Client: My target is a PadR family transcriptional regulator from Bdellovibrionales, possibly just one domain of it. Where does my antibody Fv sit on it?

Target: MLIDKELIKGSSKTVILQLLSKKGMHGYELSSQIKSLTQGAIEISEGTIYPTLHSLEADGYIESQWAESEGKRKRKVYKITSSGRKLLKERKASWNDFLKAMQSLLPVKSNILEA

Starting Fv: VH: EVQLVESGGGLIQPGGSLRLSCAASGLSLKKHESSWVRQAPGKGLEWVSVIKATGRISYADSVKGRFTISRDNSKNTLYLQMNSLRAEDTAVYYCARADSDGSSWGQGTLVTVSS VL: DIQMTQSPSSLSASVGDRVTITCQASQDIGGVLNWYQQKPGKAPKLLIYDEDNLATGVPSRFSGSGSGTDFTFTISSLQPEDIATYYCQQENRRLSTFGQGTRLEIK

Predicted starting complex, target first:
Amino acid sequence: MLIDKELIKGSSKTVILQLLSKKGMHGYELSSQIKSLTQGAIEISEGTIYPTLHSLEADGYIESQWAESEGKRKRKVYKITSSGRKLLKERKASWNDFLKAMQSLLPVKSNILEA
Amino acid sequence: EVQLVESGGGLIQPGGSLRLSCAASGLSLKKHESSWVRQAPGKGLEWVSVIKATGRISYADSVKGRFTISRDNSKNTLYLQMNSLRAEDTAVYYCARADSDGSSWGQGTLVTVSS
Amino acid sequence: DIQMTQSPSSLSASVGDRVTITCQASQDIGGVLNWYQQKPGKAPKLLIYDEDNLATGVPSRFSGSGSGTDFTFTISSLQPEDIATYYCQQENRRLSTFGQGTRLEIK
Repeated sequence: MLIDKELIKGSSKTVILQLLSKKGMHGYELSSQIKSLTQGAIEISEGTIYPTLHSLEADGYIESQWAESEGKRKRKVYKITSSGRKLLKERKASWNDFLKAMQSLLPVKSNILEA
Repeated sequence: EVQLVESGGGLIQPGGSLRLSCAASGLSLKKHESSWVRQAPGKGLEWVSVIKATGRISYADSVKGRFTISRDNSKNTLYLQMNSLRAEDTAVYYCARADSDGSSWGQGTLVTVSS
Repeated sequence: DIQMTQSPSSLSASVGDRVTITCQASQDIGGVLNWYQQKPGKAPKLLIYDEDNLATGVPSRFSGSGSGTDFTFTISSLQPEDIATYYCQQENRRLSTFGQGTRLEIK
């Protein structure tokens, strides 16, 4: 079951920072990792991933290093910075507060599912 | 080789001013957080100030209004302007730069504020 | 401001012992918790960053854990070169605070 993109909107930075906090990786790995870790429930396209990476790097929350250079295809490996780790902690706390608030406003019965 | 070298410490009377410098080599200060941390003789570490990759700055309450952190990217140098010095500002002042998976520290410069 | 309290203030242990140092924050830190080692006359050295990540080049006998307000630093098998003072540090997007330090000695 795919989660509605409206519910995921605004979370791309946090998800990307979370994955990069565990290990540095290429941009193309992020899309597949998100899908794999959520068992297909969340998909964030490369068309969203790369602009998000550029924004995070411009603000100093991640950095990149080129992989191999000797006649091989070069790809950037992205890693979270110290500033990025602090932003991630702030955004996860905000997300938790959001979830608590939404449970008060949108009490959800456990068996209300659409096929 | 990565080095951070502090300078500008010395003996000064209360109310005086000093400017500390931290020259970096083998690493760039531009895209990372850089900070000043001090340690009074025989005491623990005390965070003083940080300048972020974006240029945002924060200070410890004990130094706000008296100390100014700055960075000259063309000289790869971090500065701490210390005004209205007090006896309790006596300490070894370290500069530090955060890395993705570590940090680099200088060896410190001693500032003594005494009549 | 967030206050960080380390326990114990000092301790003495034998080579090979498991050493545990704790750090308690006055409130949820809302940021990262790091651990530093400082030997006499030297600058601090980062050992653990963001609670449980080992800094580059640091031996695997060092580890960290915890979240929120309660954090733990462990040396699994104490070595003679581990004599030092250890500090926790919280950092969030606004400010940073160090614990008061724990002096570790070998019996």

Consultant: Mainly on the helix running from S82 to A93, which presents the positive R85, K86 and K89 and the negative E90. Beside it lie S21, K22, the stretch from A58 to G60, and strand residues including E63 and K79. Target residues have no prefix, while H: and L: mark the antibody's heavy and light chains, each numbered sequentially. All the structures and outcomes here come from modelling, with no experimental test.

Client: Let's compare each candidate with the best design so far, the parent. How does H:A53V + L:N92T fare?

Consultant: It is predicted to improve binding and becomes the parent. In CDR-H2, alanine only grazes G60, whereas the larger valine rests against D59 and G60. L:T92, like the asparagine, hardly reaches K86. Elsewhere, L:R94 gains a salt bridge to E90, while hydrogen bonds to S83 and K89 disappear. The valine's fit may help, but neither substitution is isolated.

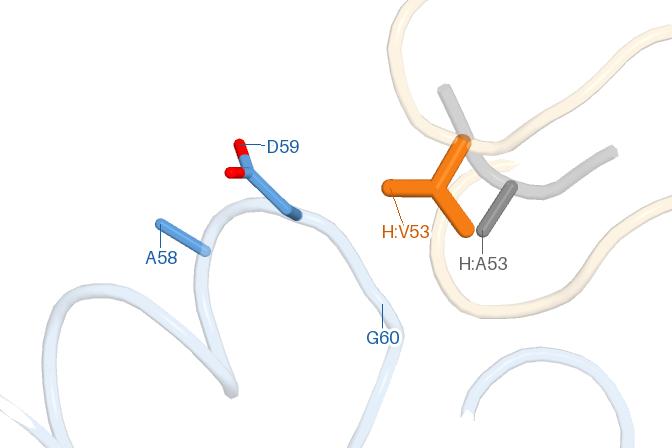
H:A53V beside A58, D59 and G60, with the old side chain gray, the new one orange and target residues blue. These views use one predicted model apiece and draw its polar contacts as dashes; the discussion ignores those that don't recur across predictions.

Client: What about L:D50Y?

Consultant: It is predicted to impair binding severely. The CDR-L2 aspartate lies against R85 and forms salt bridges with both R85 and K89. With tyrosine, no reliable pose emerges, so I can only infer that a bulky neutral ring cannot replace that compact negative charge.

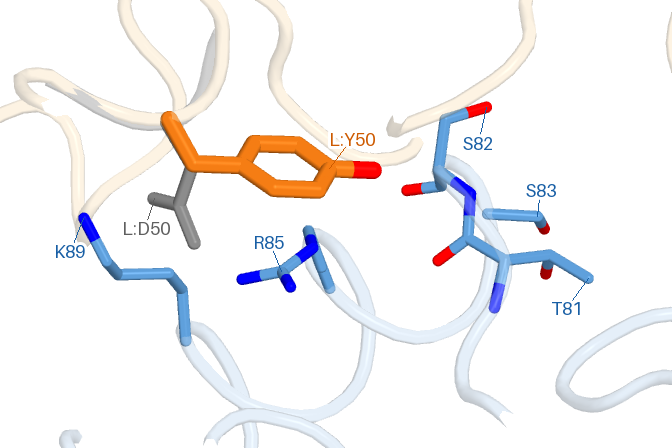
L:D50Y laid onto the parent's pose, near R85 and K89.

Client: And H:S100A + L:R93L?

Consultant: Predicted binding is essentially unchanged, so the parent stays. In CDR-H3, alanine gives up serine's hydrogen bond to E63 but sits against E63 and K79. In CDR-L3, leucine keeps arginine's contact with K86 and L87 while losing its hydrogen bond to Y61 and salt bridge to E90. Those polar links seem dispensable or compensated.

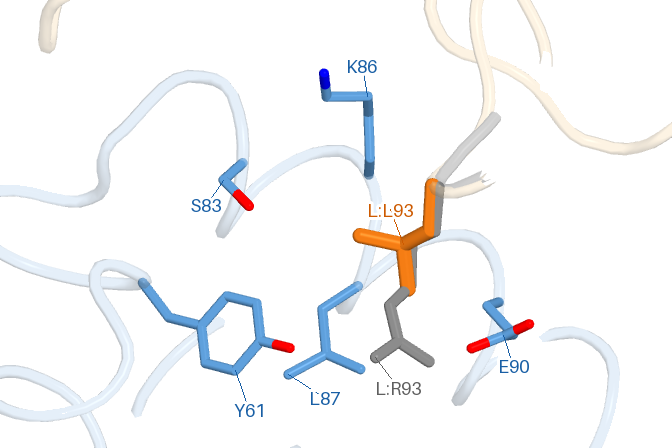
L:R93L among Y61, K86, L87 and E90.

Client: What does L:G30A + L:N53R + L:R93L do?

Consultant: This candidate is predicted to boost binding, and all three substitutions carry forward. L:N53 scarcely meets R85, but the longer arginine reaches the S21 backbone with a hydrogen bond and lies along R85 despite their like charges. L:A30 brushes E90 and A93 as well as K89, and L:L93 again trades polar links for plain contact with K86 and L87. The backbone bond is a plausible contributor, though the credit cannot be divided.

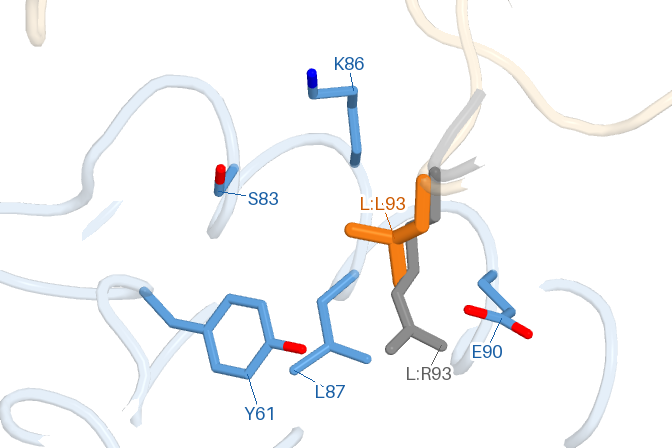
L:R93L with target residues Y61, S83, K86, L87 and E90.

Client: How about H:S100Y + L:L93M?

Consultant: The pair is computed to be about neutral and is not kept. Tyrosine swaps the E63 hydrogen bond for contact with T81, and flexible methionine extends leucine's footprint to Y61 and E90. Meanwhile L:R53 loses its bond to S21, so gains and losses may cancel.

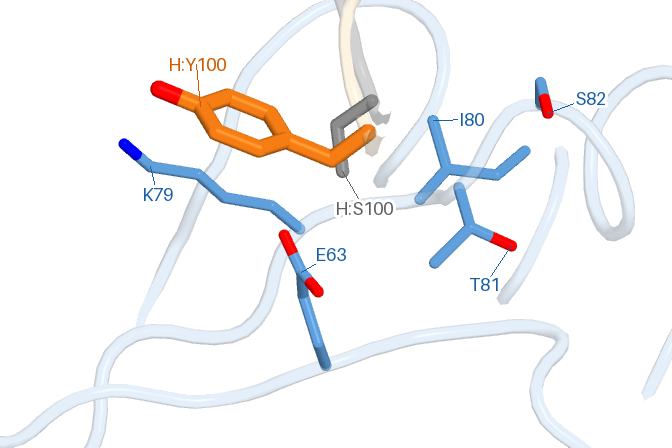
H:S100Y near E63, K79 and T81.

Client: What happens with L:D50K + L:R53S?

Consultant: It is computed to be highly unfavorable. Lysine still lies against R85, but both of the aspartate's salt bridges vanish, and serine loses the arginine's hold on S21 and R85. The L:E51 bridge to K89 and the H:D101 bridge to K79 also go, despite a new backbone hydrogen bond between H:S100 and R85. Reversing the charge beside two positive residues probably hurts, although the serine may share the blame.

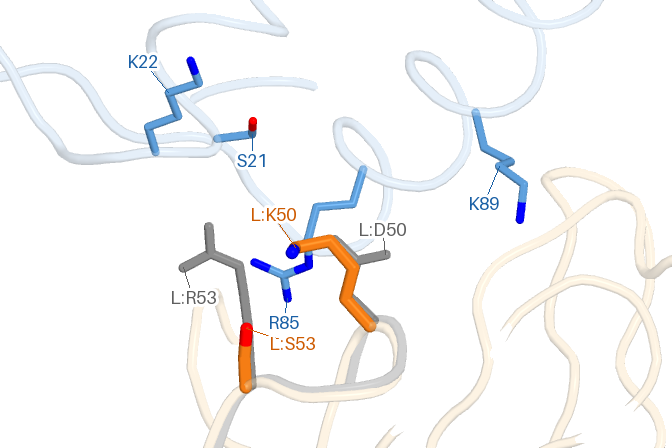
L:D50K + L:R53S facing S21, K22, R85 and K89.

Client: And H:A98S + L:Y49R + L:R53Q?

Consultant: Together they are predicted to diminish binding. The framework tyrosine's contact with R85 gives way to a positive charge near it, and glutamine loses the S21 bond and only skims R85. H:S98 stays as marginal to S82 as alanine, while H:S100 gains contact with E63. I suspect the weakened surroundings of R85 matter most.

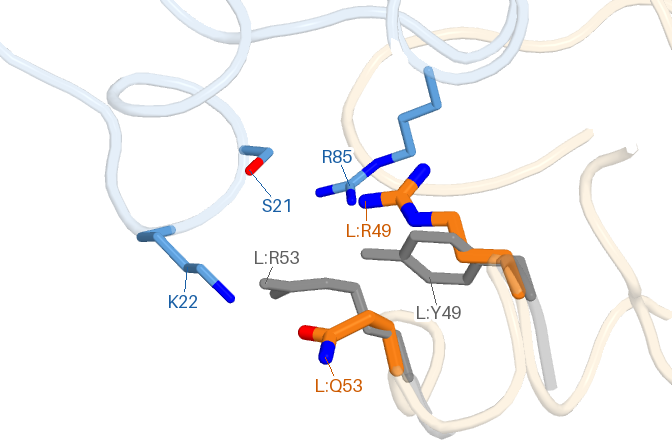
L:R53Q + L:Y49R around S21, K22 and R85.

Client: Where does H:T54N + H:S100A + L:S96G land?

Consultant: It is predicted to leave binding about the same, so the parent stands. Asparagine rests on D59 as threonine does, alanine exchanges the E63 hydrogen bond for contact with K79, and neither residue at L:96 engages the target steadily. Again, the H:S100 hydroxyl looks replaceable.

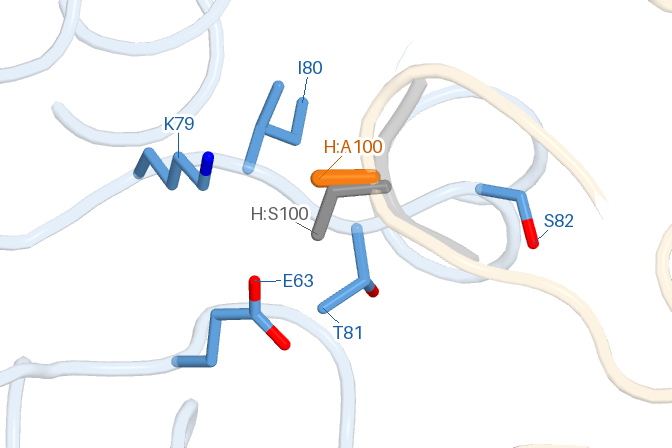
H:S100A beside E63, K79 and I80.

Client: What about L:E91W alone?

Consultant: That substitution is predicted to diminish binding sharply. The CDR-L3 glutamate lies against K86 and pairs with its charge, while the tryptophan variant has no dependable pose. Lost charge, excess bulk or both could be responsible.

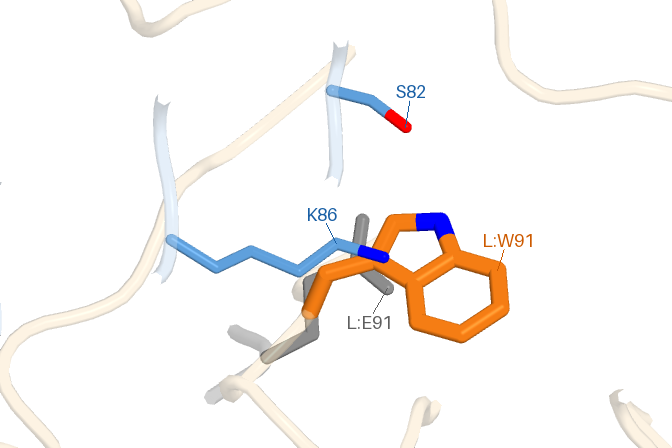
L:E91W next to S82 and K86.

Client: How does H:T54Y + L:R94Y compare?

Consultant: It is computed to be unfavorable. H:Y54 keeps the D59 contact and adds A58, including a hydrogen bond to its backbone. L:Y94 touches and hydrogen-bonds to E90, but the arginine's salt bridge is gone. H:V53 also slips off D59, and H:D101 loses its bridge to K79. The new contacts apparently fail to repay those losses.

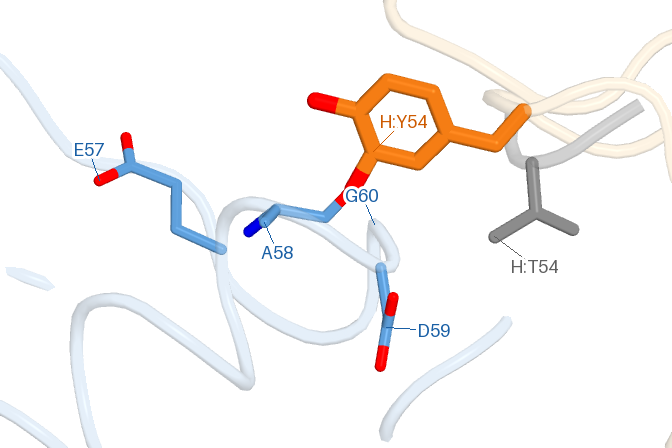
H:T54Y alongside A58, D59 and G60.

Client: And H:T54A?

Consultant: Predicted binding hardly moves, and threonine stays. Alanine retains only a glancing touch on D59, which suggests that threonine's fuller contact contributes little.

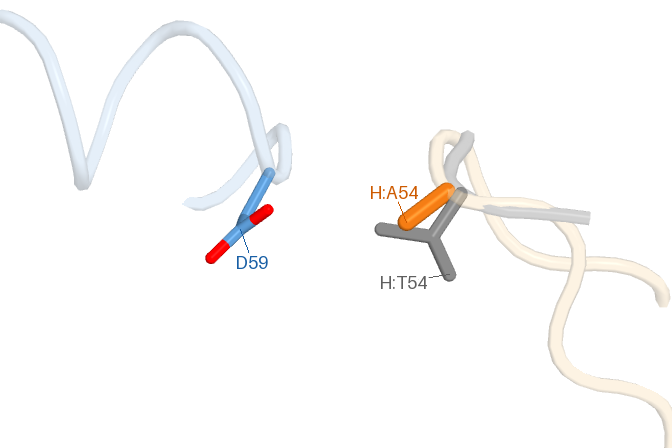
H:T54A opposite D59.

Client: What about H:T54N by itself?

Consultant: This too is computed to be roughly neutral and is not adopted. Where threonine rests on D59, asparagine here just brushes D59 and Y61. The position seems tolerant of small, uncharged side chains.

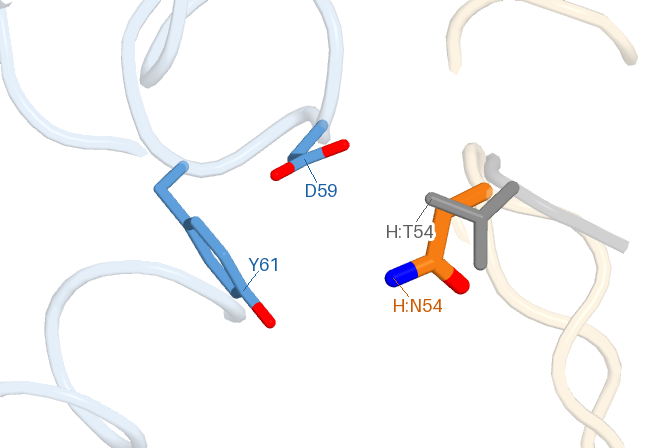
H:T54N near D59 and Y61.

Client: What is the outcome for H:A98I + L:R53M?

Consultant: The candidate is predicted to impair binding. Methionine is long but cannot donate arginine's hydrogen bond, and it only grazes S21 and R85. Isoleucine gains nothing over alanine at S82. Nearby, H:S100 loses its E63 bond and H:D99 comes close to the like-charged E63, so either chain could be responsible.

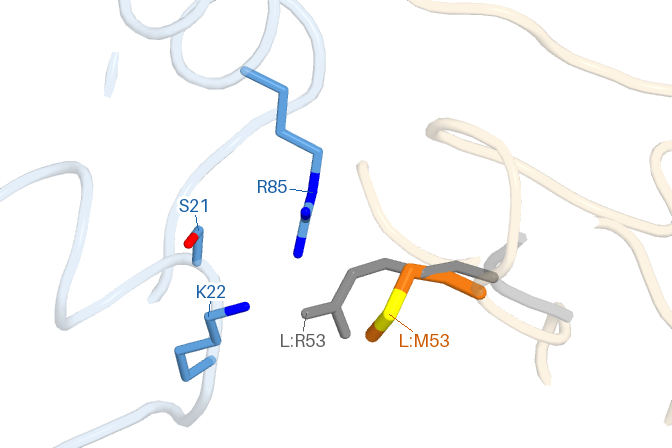
L:R53M with S21, K22 and R85.

Client: And L:A30P + L:V32A in CDR-L1?

Consultant: A large loss of binding is predicted. Valine nestles against R85 and K86, whereas alanine makes only faint contact with K86 and K89. Proline keeps just the light touch on K89, dropping those on E90 and A93. Losing cover over the long arginine and lysine stems may be costly, and proline could also distort the loop.

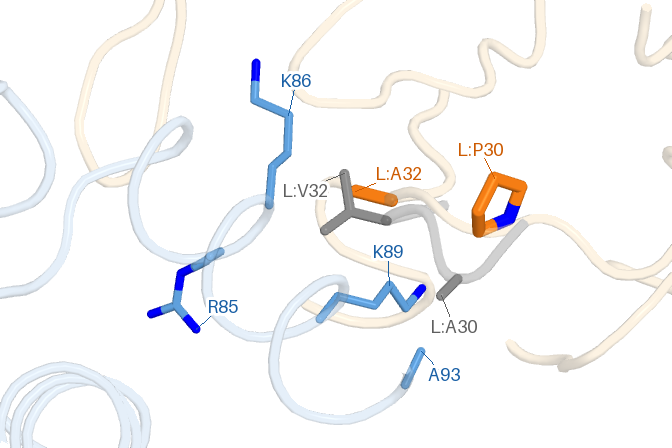
L:V32A + L:A30P against R85, K86, K89 and A93.

Client: What does H:K52Y do?

Consultant: It is predicted to boost binding and becomes the parent. The CDR-H2 lysine has no lasting target contact, and in the starting design it sits near the like-charged K86. Tyrosine lays its ring on S83 and hydrogen-bonds to K86. H:E33 gains a bond to the S83 backbone, although L:R53 stops resting on R85. The gain belongs to this one substitution, probably through better fit and the removal of a positive charge.

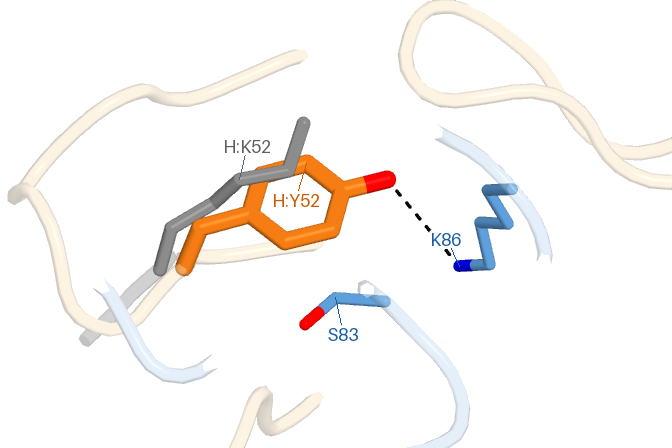
H:K52Y beside S83 and K86.

Client: How about H:A98L + H:D99T + L:E91Y?

Consultant: The combination is computed to be strongly unfavorable. In the parent, both heavy-chain residues only skim S82, while L:E91 forms a salt bridge with K86. The variant has no trustworthy pose to inspect. An aromatic at L:91 echoes the tryptophan result, but the CDR-H3 substitutions may also contribute.

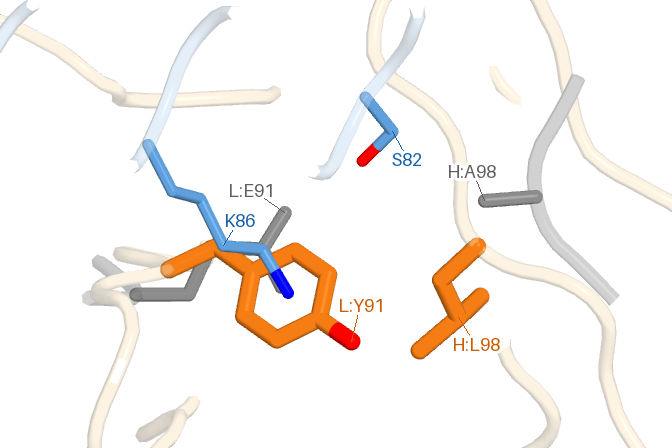
L:E91Y + H:A98L laid onto the parent's pose, near S82 and K86.

Client: And H:T54D + H:A98V + L:Y49M?

Consultant: These are predicted to diminish binding. Aspartate keeps threonine's contact with D59 but puts two negative charges together, and methionine loses tyrosine's contact with R85. L:R53 returns to R85 at the expense of its S21 bond. Valine meets S82 more fully than alanine, apparently without offsetting the rest.

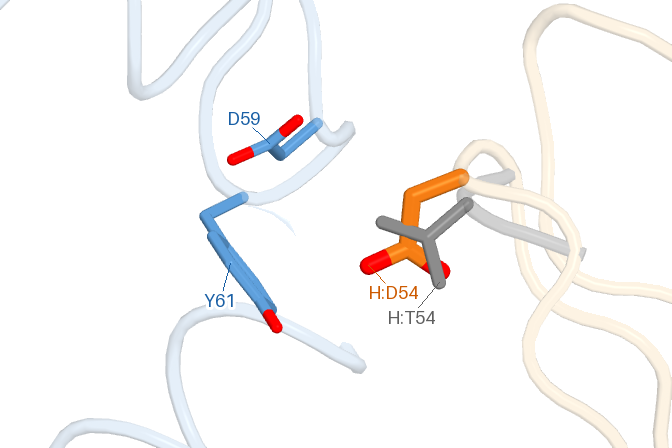
H:T54D next to D59 and Y61.

Client: Which design comes out best overall?

Consultant: The one carrying H:K52Y + H:A53V + L:G30A + L:N53R + L:N92T + L:R93L. It is predicted to bind far better than the start, and its interface is modelled with confidence.

Final Fv: VH: EVQLVESGGGLIQPGGSLRLSCAASGLSLKKHESSWVRQAPGKGLEWVSVIYVTGRISYADSVKGRFTISRDNSKNTLYLQMNSLRAEDTAVYYCARADSDGSSWGQGTLVTVSS VL: DIQMTQSPSSLSASVGDRVTITCQASQDIAGVLNWYQQKPGKAPKLLIYDEDRLATGVPSRFSGSGSGTDFTFTISSLQPEDIATYYCQQETLRLSTFGQGTRLEIK

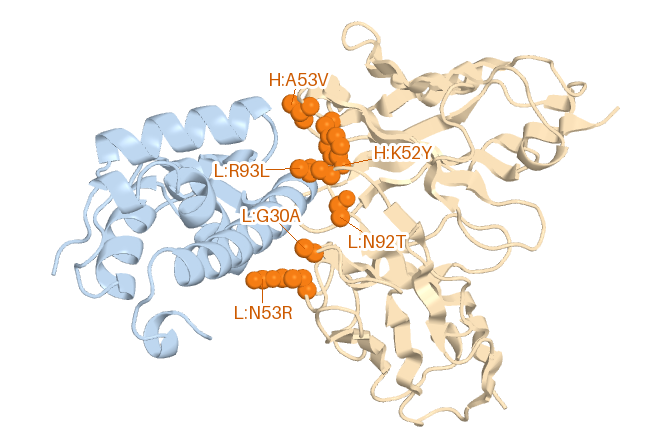
The whole final complex, with the target pale blue, the binder pale orange and side chains that differ from the start as orange spheres.

Client: So what does this target want from a binder?

Consultant: The predictions favor acidic partners for its positive helix face: L:D50 for R85 and K89, L:E51 for K89, and L:E91 and H:E33 for K86. Around these, they favor L:V32 and L:Y49 covering the side-chain stems, and a tyrosine at H:52 that meets both S83 and K86. At the edges, the best design has L:R94 pairing with E90, L:R53 donating hydrogen bonds to the S21 and K22 backbone, H:V53 against D59 and G60, and H:H32 bonding to E63. There appears to be more freedom at H:100 and L:93, and for small neutral residues at H:54.

The clearest things to avoid are aromatics in place of L:D50 or L:E91. With less certainty, since the substitutions come in groups, the predictions also disfavor a positive charge at L:50, an acid facing D59, shrinking L:V32, and replacing L:Y49, L:R53, L:R94 or H:A98.